Mutating a minibinder against the immunity protein Imm1

The target is the immunity protein Imm1 from Thermoactinomyces, possibly a single domain of it.

Target sequence: MKNYELSIQNKSKVISNPTWEKVYEVLESLDGKKVSQASLKIEDVGFMTVAGGEFIEEKGQRVYIVEFFDENGDFNTLLNPNGDPDEYFFLATGQIATDIADIHLGGFQEVVHAMKYFYQTRELSNDLDWE

Starting minibinder: MAEDEPATIKVYREDGILIIFVKLNPDSDDIKAAFDRVFEILLIAPSRGEEISVAIKMSRKQAKKFRGEFRAFLRDLYFFLNR

Here is the predicted structure of the unmutated complex.
């Protein structure tokens, strides 16, 4: 049985073996200001981080970057296939604030899909684009 | 002279948070030097129990040209800040 660990805003809050409902609640709380990063670690697999949550007027929604890091130091970043490769938004992503490419900014639906699939299967969803 | 440096880096404190603000020189291709200097500051900054925040601004041209290097830097920075 593998242990799950949910970390919120640079480990200021840590929840051991969270239910999916708890993970969902935390993702929903991301506002890109007070809380702008959450991460789910799965023992012997790696961890998936969701960062951002700021509402971007130009996109009419909250935007997020989703990344997975494996135990070997390799990583994957969720792609927004409709993103403009020449557009960037300055966003808080936990302890780091920086310019994030529109091609890496997904909506809440993509966040939930990616994290739920990872929670249930310990893998990245092939229904989403990753690089 | 300042135009030849890879980045302008300001370090200050606000509300108990140590803030490292980095603005990359838009004409510089030596972004790794800027990233290394950030880590130098993080290693020698006084430990006073303060939270650290890093803000990094770059031109869109640089963001596109050095996307891979920047992604690797952000990964390393993330792990450093969460060690």
């Amino acid at each position: 049985m593998k242990n799950y660990e949910l970390s919120i805003q640079n480990k200021s809050k840590v929840i051991s073996n969270p239910t999916w409902e708890k993970v969902y609640e935390v993702l929903e709380s991301l506002d890109g200001k007070k809380v702008s990063q959450a991460s789910l670690k799965i023992e012997d697999v790696g961890f998936m981080t969701v960062a951002g949550g700021e509402f971007i007027e130009e996109k009419g929604q909250r935007v997020y970057i989703v990344e997975f890091f494996d135990e070997n130091g390799d990583f994957n970043t969720l792609l927004n296939p409709n993103g403009d490769p020449d557009e960037y938004f300055f966003l808080a992503t936990g302890q780091i604030a920086t310019d994030i490419a529109d091609i890496h900014l997904g909506g809440f639906q993509e966040v939930v899909h990616a994290m739920k699939y990872f929670y249930q299967t310990r893998e990245l969803s092939n229904d989403l684009d990753w690089e | 002279m300042a135009e030849d440096e890879p980045a302008t880096i300001k370090v200050y404190r606000e509300d108990g948070i140590l803030i490292i603000f980095v603005k990359l020189n838009p004409d510089s291709d030596d972004i790794k030097a800027a990233f290394d200097r950030v880590f130098e500051i993080l290693l020698i900054a006084p430990s006073r129990g303060e939270e650290i925040s890093v803000a990094i601004k770059m031109s869109r041209k640089q963001a596109k040209k050095f996307r891979g290097e920047f992604r690797a830097f952000l990964r390393d920075l993330y792990f450093f800040l969460n060690r």

All structures and effects here are computed, and none has been checked by experiment.

Step 1 is R71M, and predicted binding is much weaker. In the parent, Arg71 on the binder's second helix lies against the target's Phe75 and hydrogen bonds to its Thr77. Methionine only grazes target residues Ile65, Glu67 and Thr77, and the binder's Met58 loses a backbone hydrogen bond to target Asp99. The site seems to suit arginine's combination of a long stem and a polar tip.

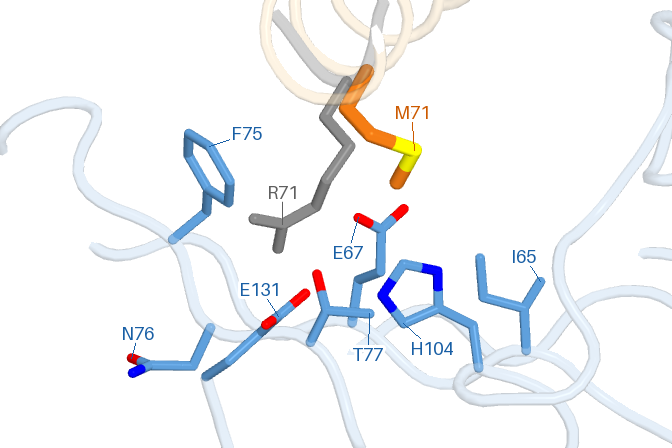
R71M near target Glu67, Phe75 and Thr77, with the old side chain in gray, the new one in orange and target residues in blue. Each close-up shows one of several predicted models, with close polar atoms joined by dashes; the description keeps to bonds found in a majority of the models.

Step 2, I56L + K57Q on the binder's third strand, also gives much weaker predicted binding. Leucine keeps the backbone hydrogen bonds that Ile56 makes to target Ala97 and Thr98. Glutamine still touches the target's Phe90 but gives up the salt bridge from Lys57 to target Asp99. The lost charge may matter, as may leucine's lower preference for strands, but the pair cannot separate them.

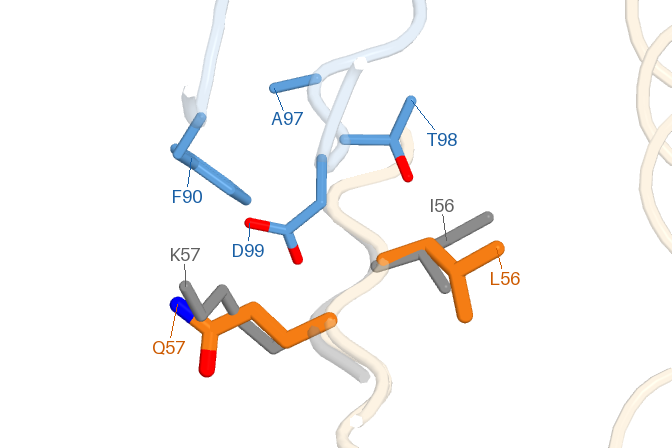
I56L + K57Q beside target Phe90, Ala97, Thr98 and Asp99.

With K57L + Y78K in step 3, predicted binding is about the same. Leucine keeps the contact with target Phe90 and drops the salt bridge. On the second helix, Tyr78 hydrogen bonds to the target's Gln37 and rests against its Phe47, whereas lysine pairs with target Glu67 and touches Ile96. One change may offset the other, so the bridge to Asp99 is dispensable at least in this combination. The parent stays.

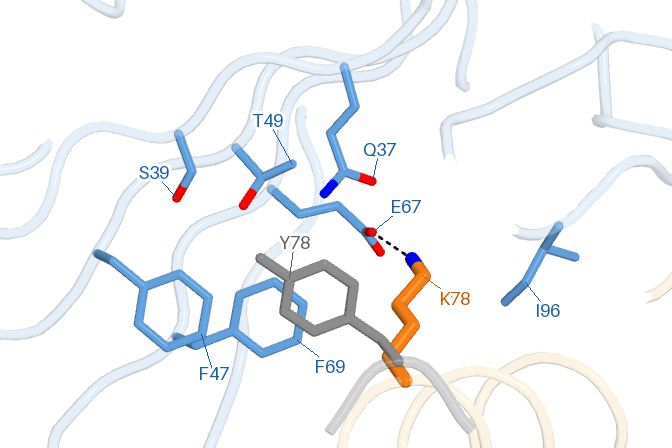
Y78K among target Gln37, Phe47, Glu67 and Ile96.

Step 4 tries R75E, and predicted binding weakens. The binder's Arg75, on the second helix, lies across the target's Phe69 and Phe75 and hydrogen bonds to the backbone of its Gly73. Glutamate keeps only the contact with target Phe75 and brings a negative charge close to target Glu67. Repulsion and the shorter reach are both plausible causes.

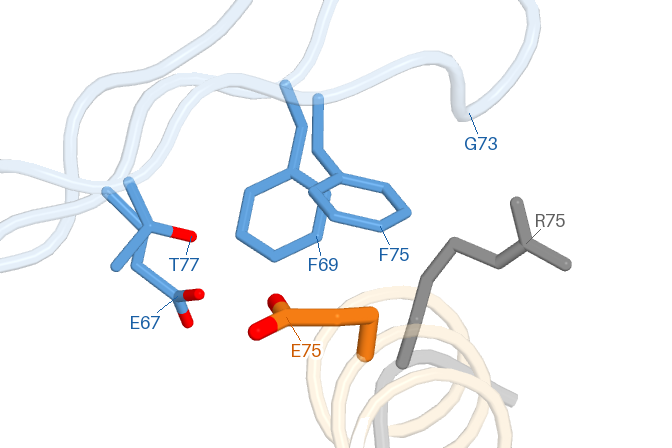
R75E near target Glu67, Phe69, Gly73 and Phe75.

Step 5 combines R75D + L77Y. Predicted binding is much weaker, and the binder can no longer be placed reliably, so its new contacts are unknown. Aspartate again puts an acid at position 75, while tyrosine replaces a helix leucine that sits against the target's Ile96. Either could be disruptive.

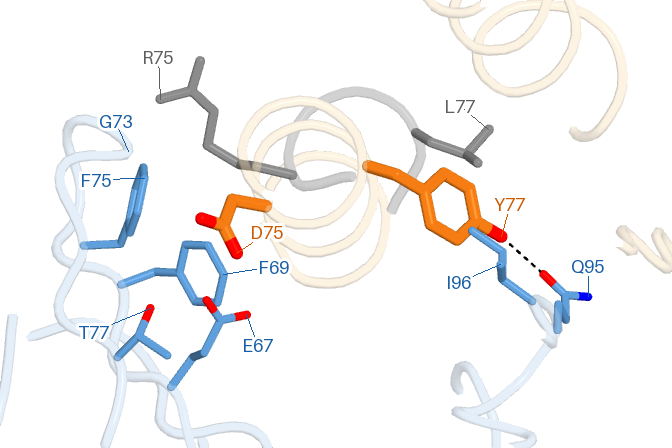
R75D + L77Y with target Glu67, Phe69, Phe75 and Ile96.

For E51K + I56F in step 6, predicted binding is weaker. Binder position 51 is in a loop and only brushes the target with either side chain. Phe56 keeps the backbone bonds to target Ala97 and Thr98, though the binder's Tyr78 slips off target Phe47. The bulky ring might shift the binder's own packing, but the contacts offer no clear explanation.

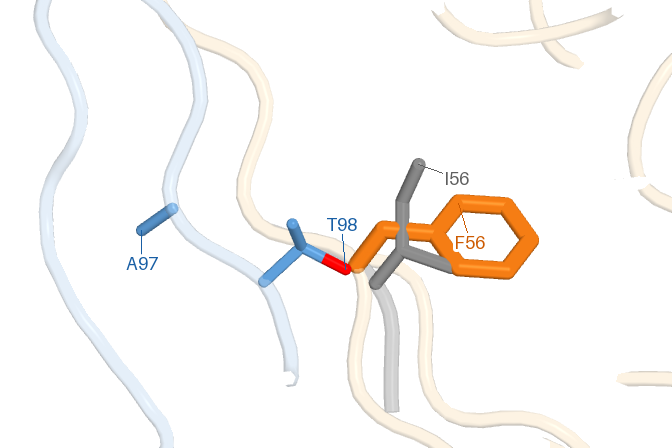
I56F next to target Ala97 and Thr98.

Step 7, E51R + K64R, leaves predicted binding essentially unchanged. Arg51 finds no lasting partner on the target. On the second helix, Arg64 makes the same salt bridge to target Asp86 that Lys64 does, as expected when one long, positive side chain replaces another. The parent is kept.

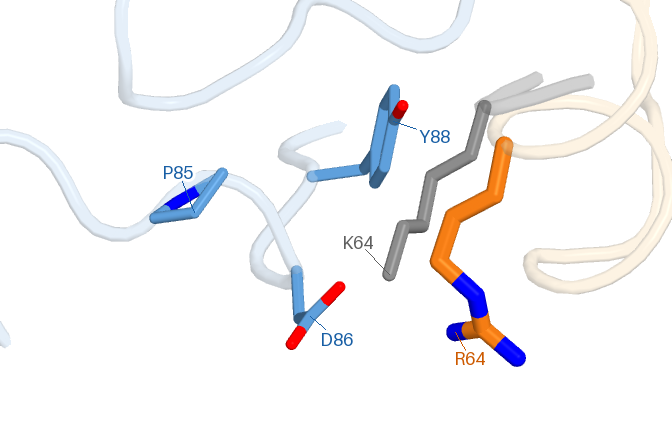
K64R near target Pro85, Asp86 and Tyr88.

In step 8, R67E + L81A makes predicted binding much weaker. Both sit on the second helix. Position 67 trades a salt bridge with target Glu131 for a hydrogen bond to target His104. Leu81 covers the target's Gln95 and Ile96, which the small alanine no longer does. The binder's Ile52 and Ser53 also lose their hydrogen bonds to target Gln95. Charge reversal and lost packing could each contribute.

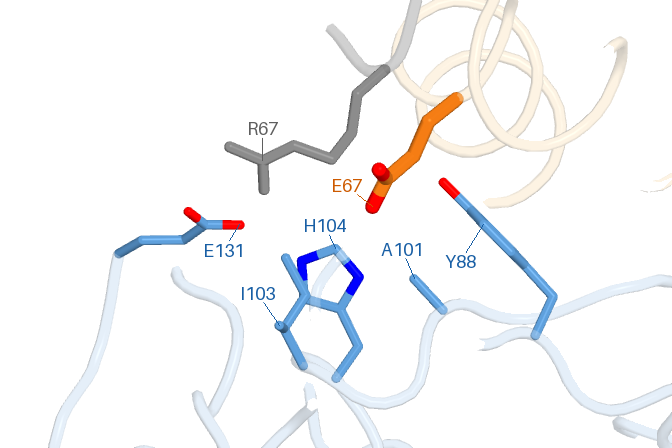
R67E near target Tyr88, His104 and Glu131.

Step 9 brings V54I + K64W and weaker predicted binding. On the third strand, Ile54 preserves the backbone pairing of Val54 with target Gln95 and Ala97. Tryptophan gives up the salt bridge to target Asp86 and only skims Pro85 and Tyr88 beside it. The binder's Tyr78 also shifts from target Phe47 toward Thr93 and Ile96. A poorly seated tryptophan is one possible cause, though the isoleucine cannot be excluded.

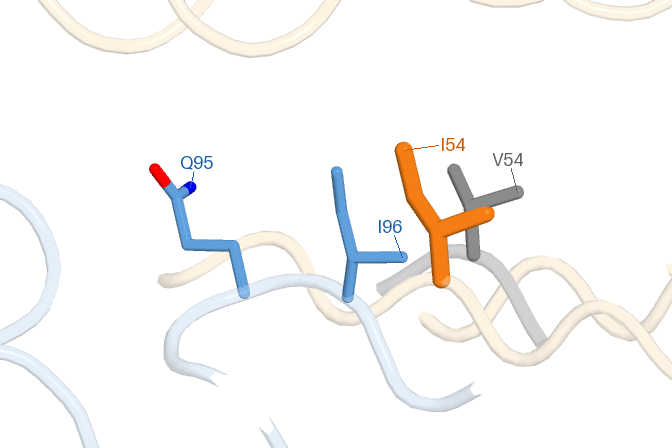
V54I beside target Gln95 and Ile96.

Step 10 is K64V alone, and predicted binding holds about level. The salt bridge to target Asp86 disappears, but valine settles against the target's Tyr88, and the binder's Ala63 gains a backbone hydrogen bond to that tyrosine. Packing can apparently stand in for the charge pair here, so the lost bridge alone is unlikely to explain step 9. The parent is unchanged.

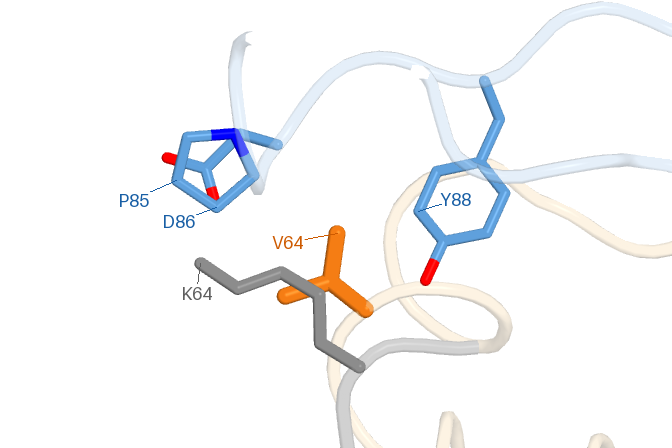
K64V near target Pro85, Asp86 and Tyr88.

After V54K in step 11, predicted binding is much weaker, with no trustworthy placement of the binder. Val54 belongs to the stretch of strand that pairs with target Gln95 and Ala97. Lysine has the same backbone groups, so the likely problem is a long, charged side chain disturbing the packing that holds this strand in place.

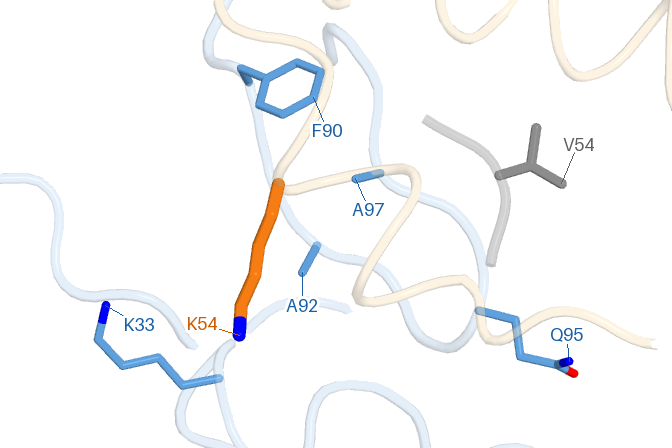
V54K laid onto the parent's pose, near target Phe90, Gln95 and Ala97.

Step 12, A63D, weakens predicted binding. Ala63 on the second helix rests against the target's Tyr88. Aspartate keeps that contact and adds a hydrogen bond to the tyrosine, but the binder's Met58 and Tyr78 lose their contacts with target Asp99 and Phe47, respectively. The new bond may not repay the cost of partly burying an acid near Asp99.

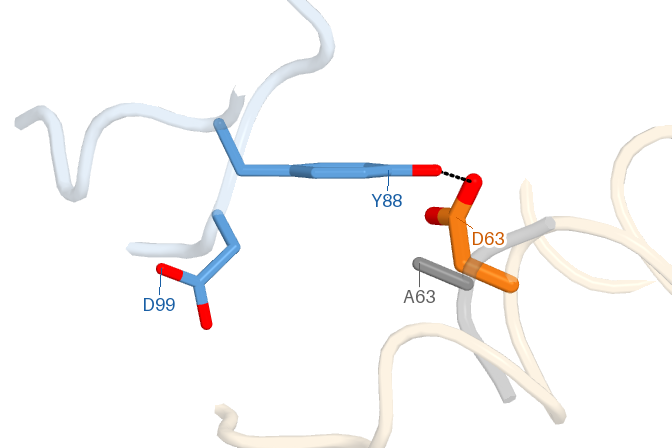
A63D between target Tyr88 and Asp99.

Step 13 pairs K64E + L77Y, and predicted binding is far weaker, again without a dependable pose. Glutamate replaces the positive partner of target Asp86 with a like charge, and tyrosine again replaces the leucine next to target Ile96. Both variants carrying L77Y lose a reliable placement, which casts suspicion on the tyrosine, but each also introduces an acid.

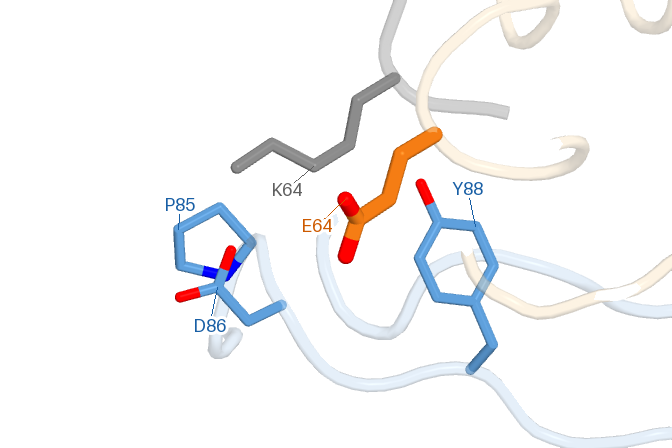
K64E near target Pro85, Asp86 and Tyr88.

With I56L + K57L in step 14, predicted binding is weaker. Leu56 retains the backbone bonds to target Ala97 and Thr98, and Leu57 touches target Phe90 without a bridge to Asp99. Since K57L is tolerated alongside Y78K, either I56L carries a cost or Lys78 compensates in step 3. Every variant that replaces Ile56 has weaker predicted binding, which hints that its branched shape matters.

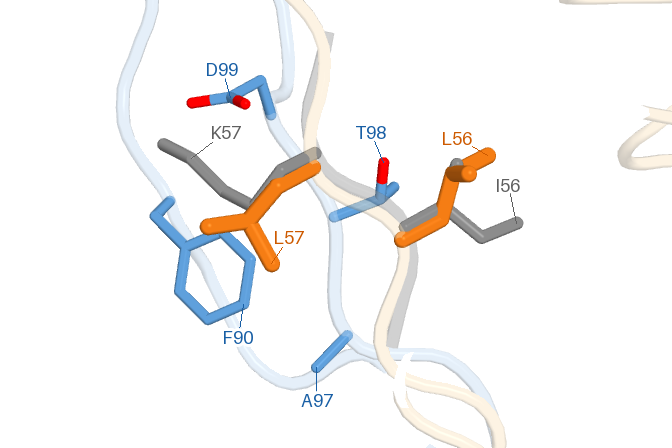
I56L + K57L beside target Phe90, Ala97, Thr98 and Asp99.

Step 15 is A63L, and predicted binding is stronger. Where alanine touches only the target's Tyr88, leucine also reaches its Asp99, and the residue's backbone hydrogen bonds to the tyrosine. The binder's Met58 loses its bond to Asp99, so that bond seems expendable. Set against A63D, the result suggests a space best filled by a larger, uncharged side chain. This variant becomes the parent.

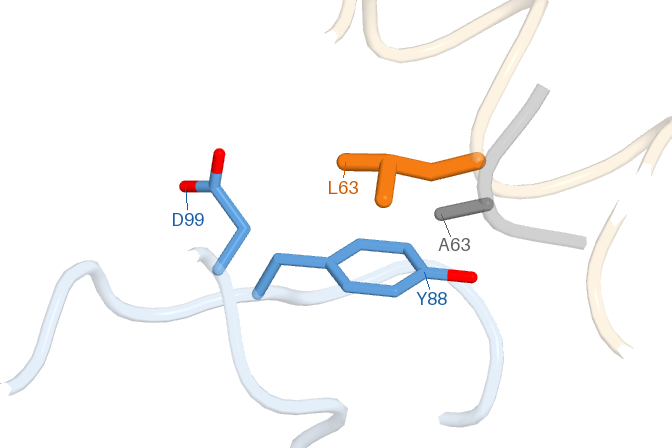
A63L between target Tyr88 and Asp99.

Step 16 adds A55R, with no real change in predicted binding. Ala55 on the third strand sits at the very edge of contact with target Phe90 and Ala97. Arginine makes firmer contact with Ala97 but gains no salt bridge, while the binder's Arg60 loses its bridge to target Glu87. Gains and losses may cancel, and the mutation is not kept.

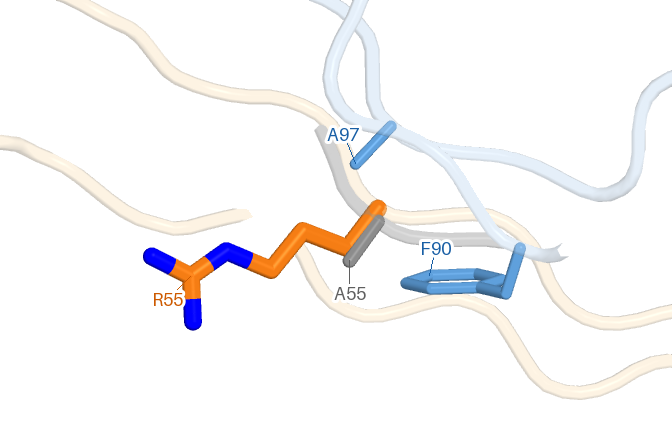
A55R near target Phe90 and Ala97.

For V54L + F79W in step 17, predicted binding is again about the same. Leu54 maintains the backbone pairing with target Gln95 and Ala97. On the second helix, Trp79 lies against the target's Phe47 and Phe69, just as Phe79 does. Contacts elsewhere shift in both directions. Both mutations keep the chemical character of their sites, which may be why they are tolerated. Neither is carried forward.

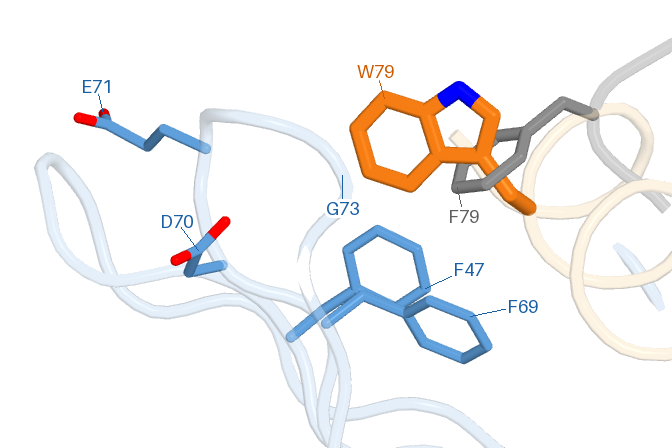
F79W beside target Phe47 and Phe69.

Step 18, E51R + L63D, gives much weaker predicted binding. Arg51 again has no lasting target contact. Aspartate hydrogen bonds to target Tyr88 and lies against it, but loses leucine's packing with Asp99. E51R is part of a neutral pair in step 7, and aspartate at 63 is unfavorable on its own in step 12, so L63D is the probable cause.

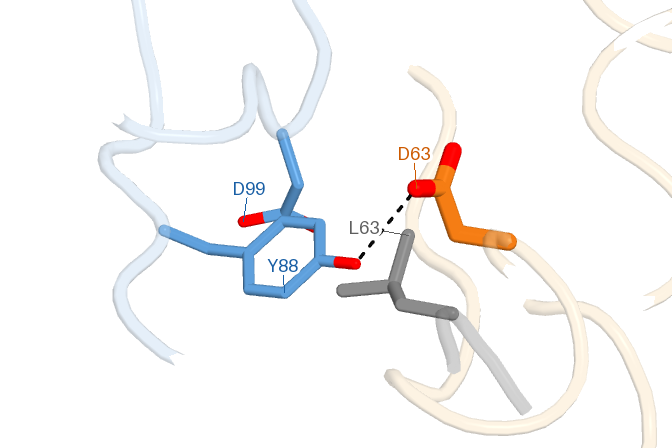
L63D between target Tyr88 and Asp99.

In step 19, S53V + A55I makes predicted binding stronger. Valine, like the serine before it, only brushes target Gln95. Isoleucine reaches the target's Phe90, which alanine hardly meets, and the binder's Arg75 regains contact with target Phe69. The added nonpolar packing is a plausible cause, but both new residues also favor strands and may steady the binder's edge, so neither gets sole credit. Both are kept.

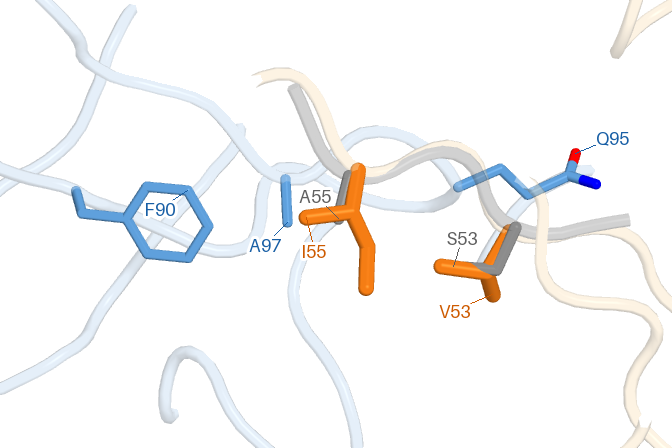
S53V + A55I near target Phe90, Gln95 and Ala97.

The best design is the starting minibinder with S53V + A55I + A63L. Its predicted binding is much stronger than at the start, and its interface is modelled with confidence.

Final sequence: MAEDEPATIKVYREDGILIIFVKLNPDSDDIKAAFDRVFEILLIAPSRGEEIVVIIKMSRKQLKKFRGEFRAFLRDLYFFLNR

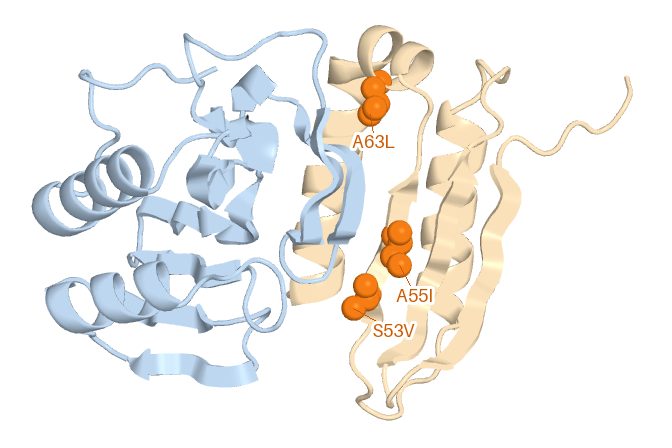
The final complex, with the target in pale blue, the binder in pale orange and the side chains that differ from the start as orange spheres.

For this target, the predictions favor a binder strand whose backbone at positions 52, 54 and 56 bonds to the target's Gln95, Ala97 and Thr98. Branched, nonpolar side chains suit positions 53 to 56, with Ile55 reaching target Phe90. On the helix they favor leucine at 63, between target Tyr88 and Asp99. The best design also keeps Leu74, Leu77 and Leu81 around target Ile96, and an aromatic ring at 79 against target Phe47 and Phe69.

Long, positive side chains are favored at binder positions 71 and 75, over the target's aromatic patch near Phe75. The binder's Lys57, Arg60 and Arg67 pair with target Asp99, Glu87 and Glu131, respectively, though none is tested alone. Positions 51 and 64 look more flexible. The predictions argue against acids at 63 and 75, lysine at 54 and methionine at 71. On the less certain evidence of paired mutations, they also discourage replacing Ile56, an acid at 64 or 67, tyrosine at 77 and alanine at 81.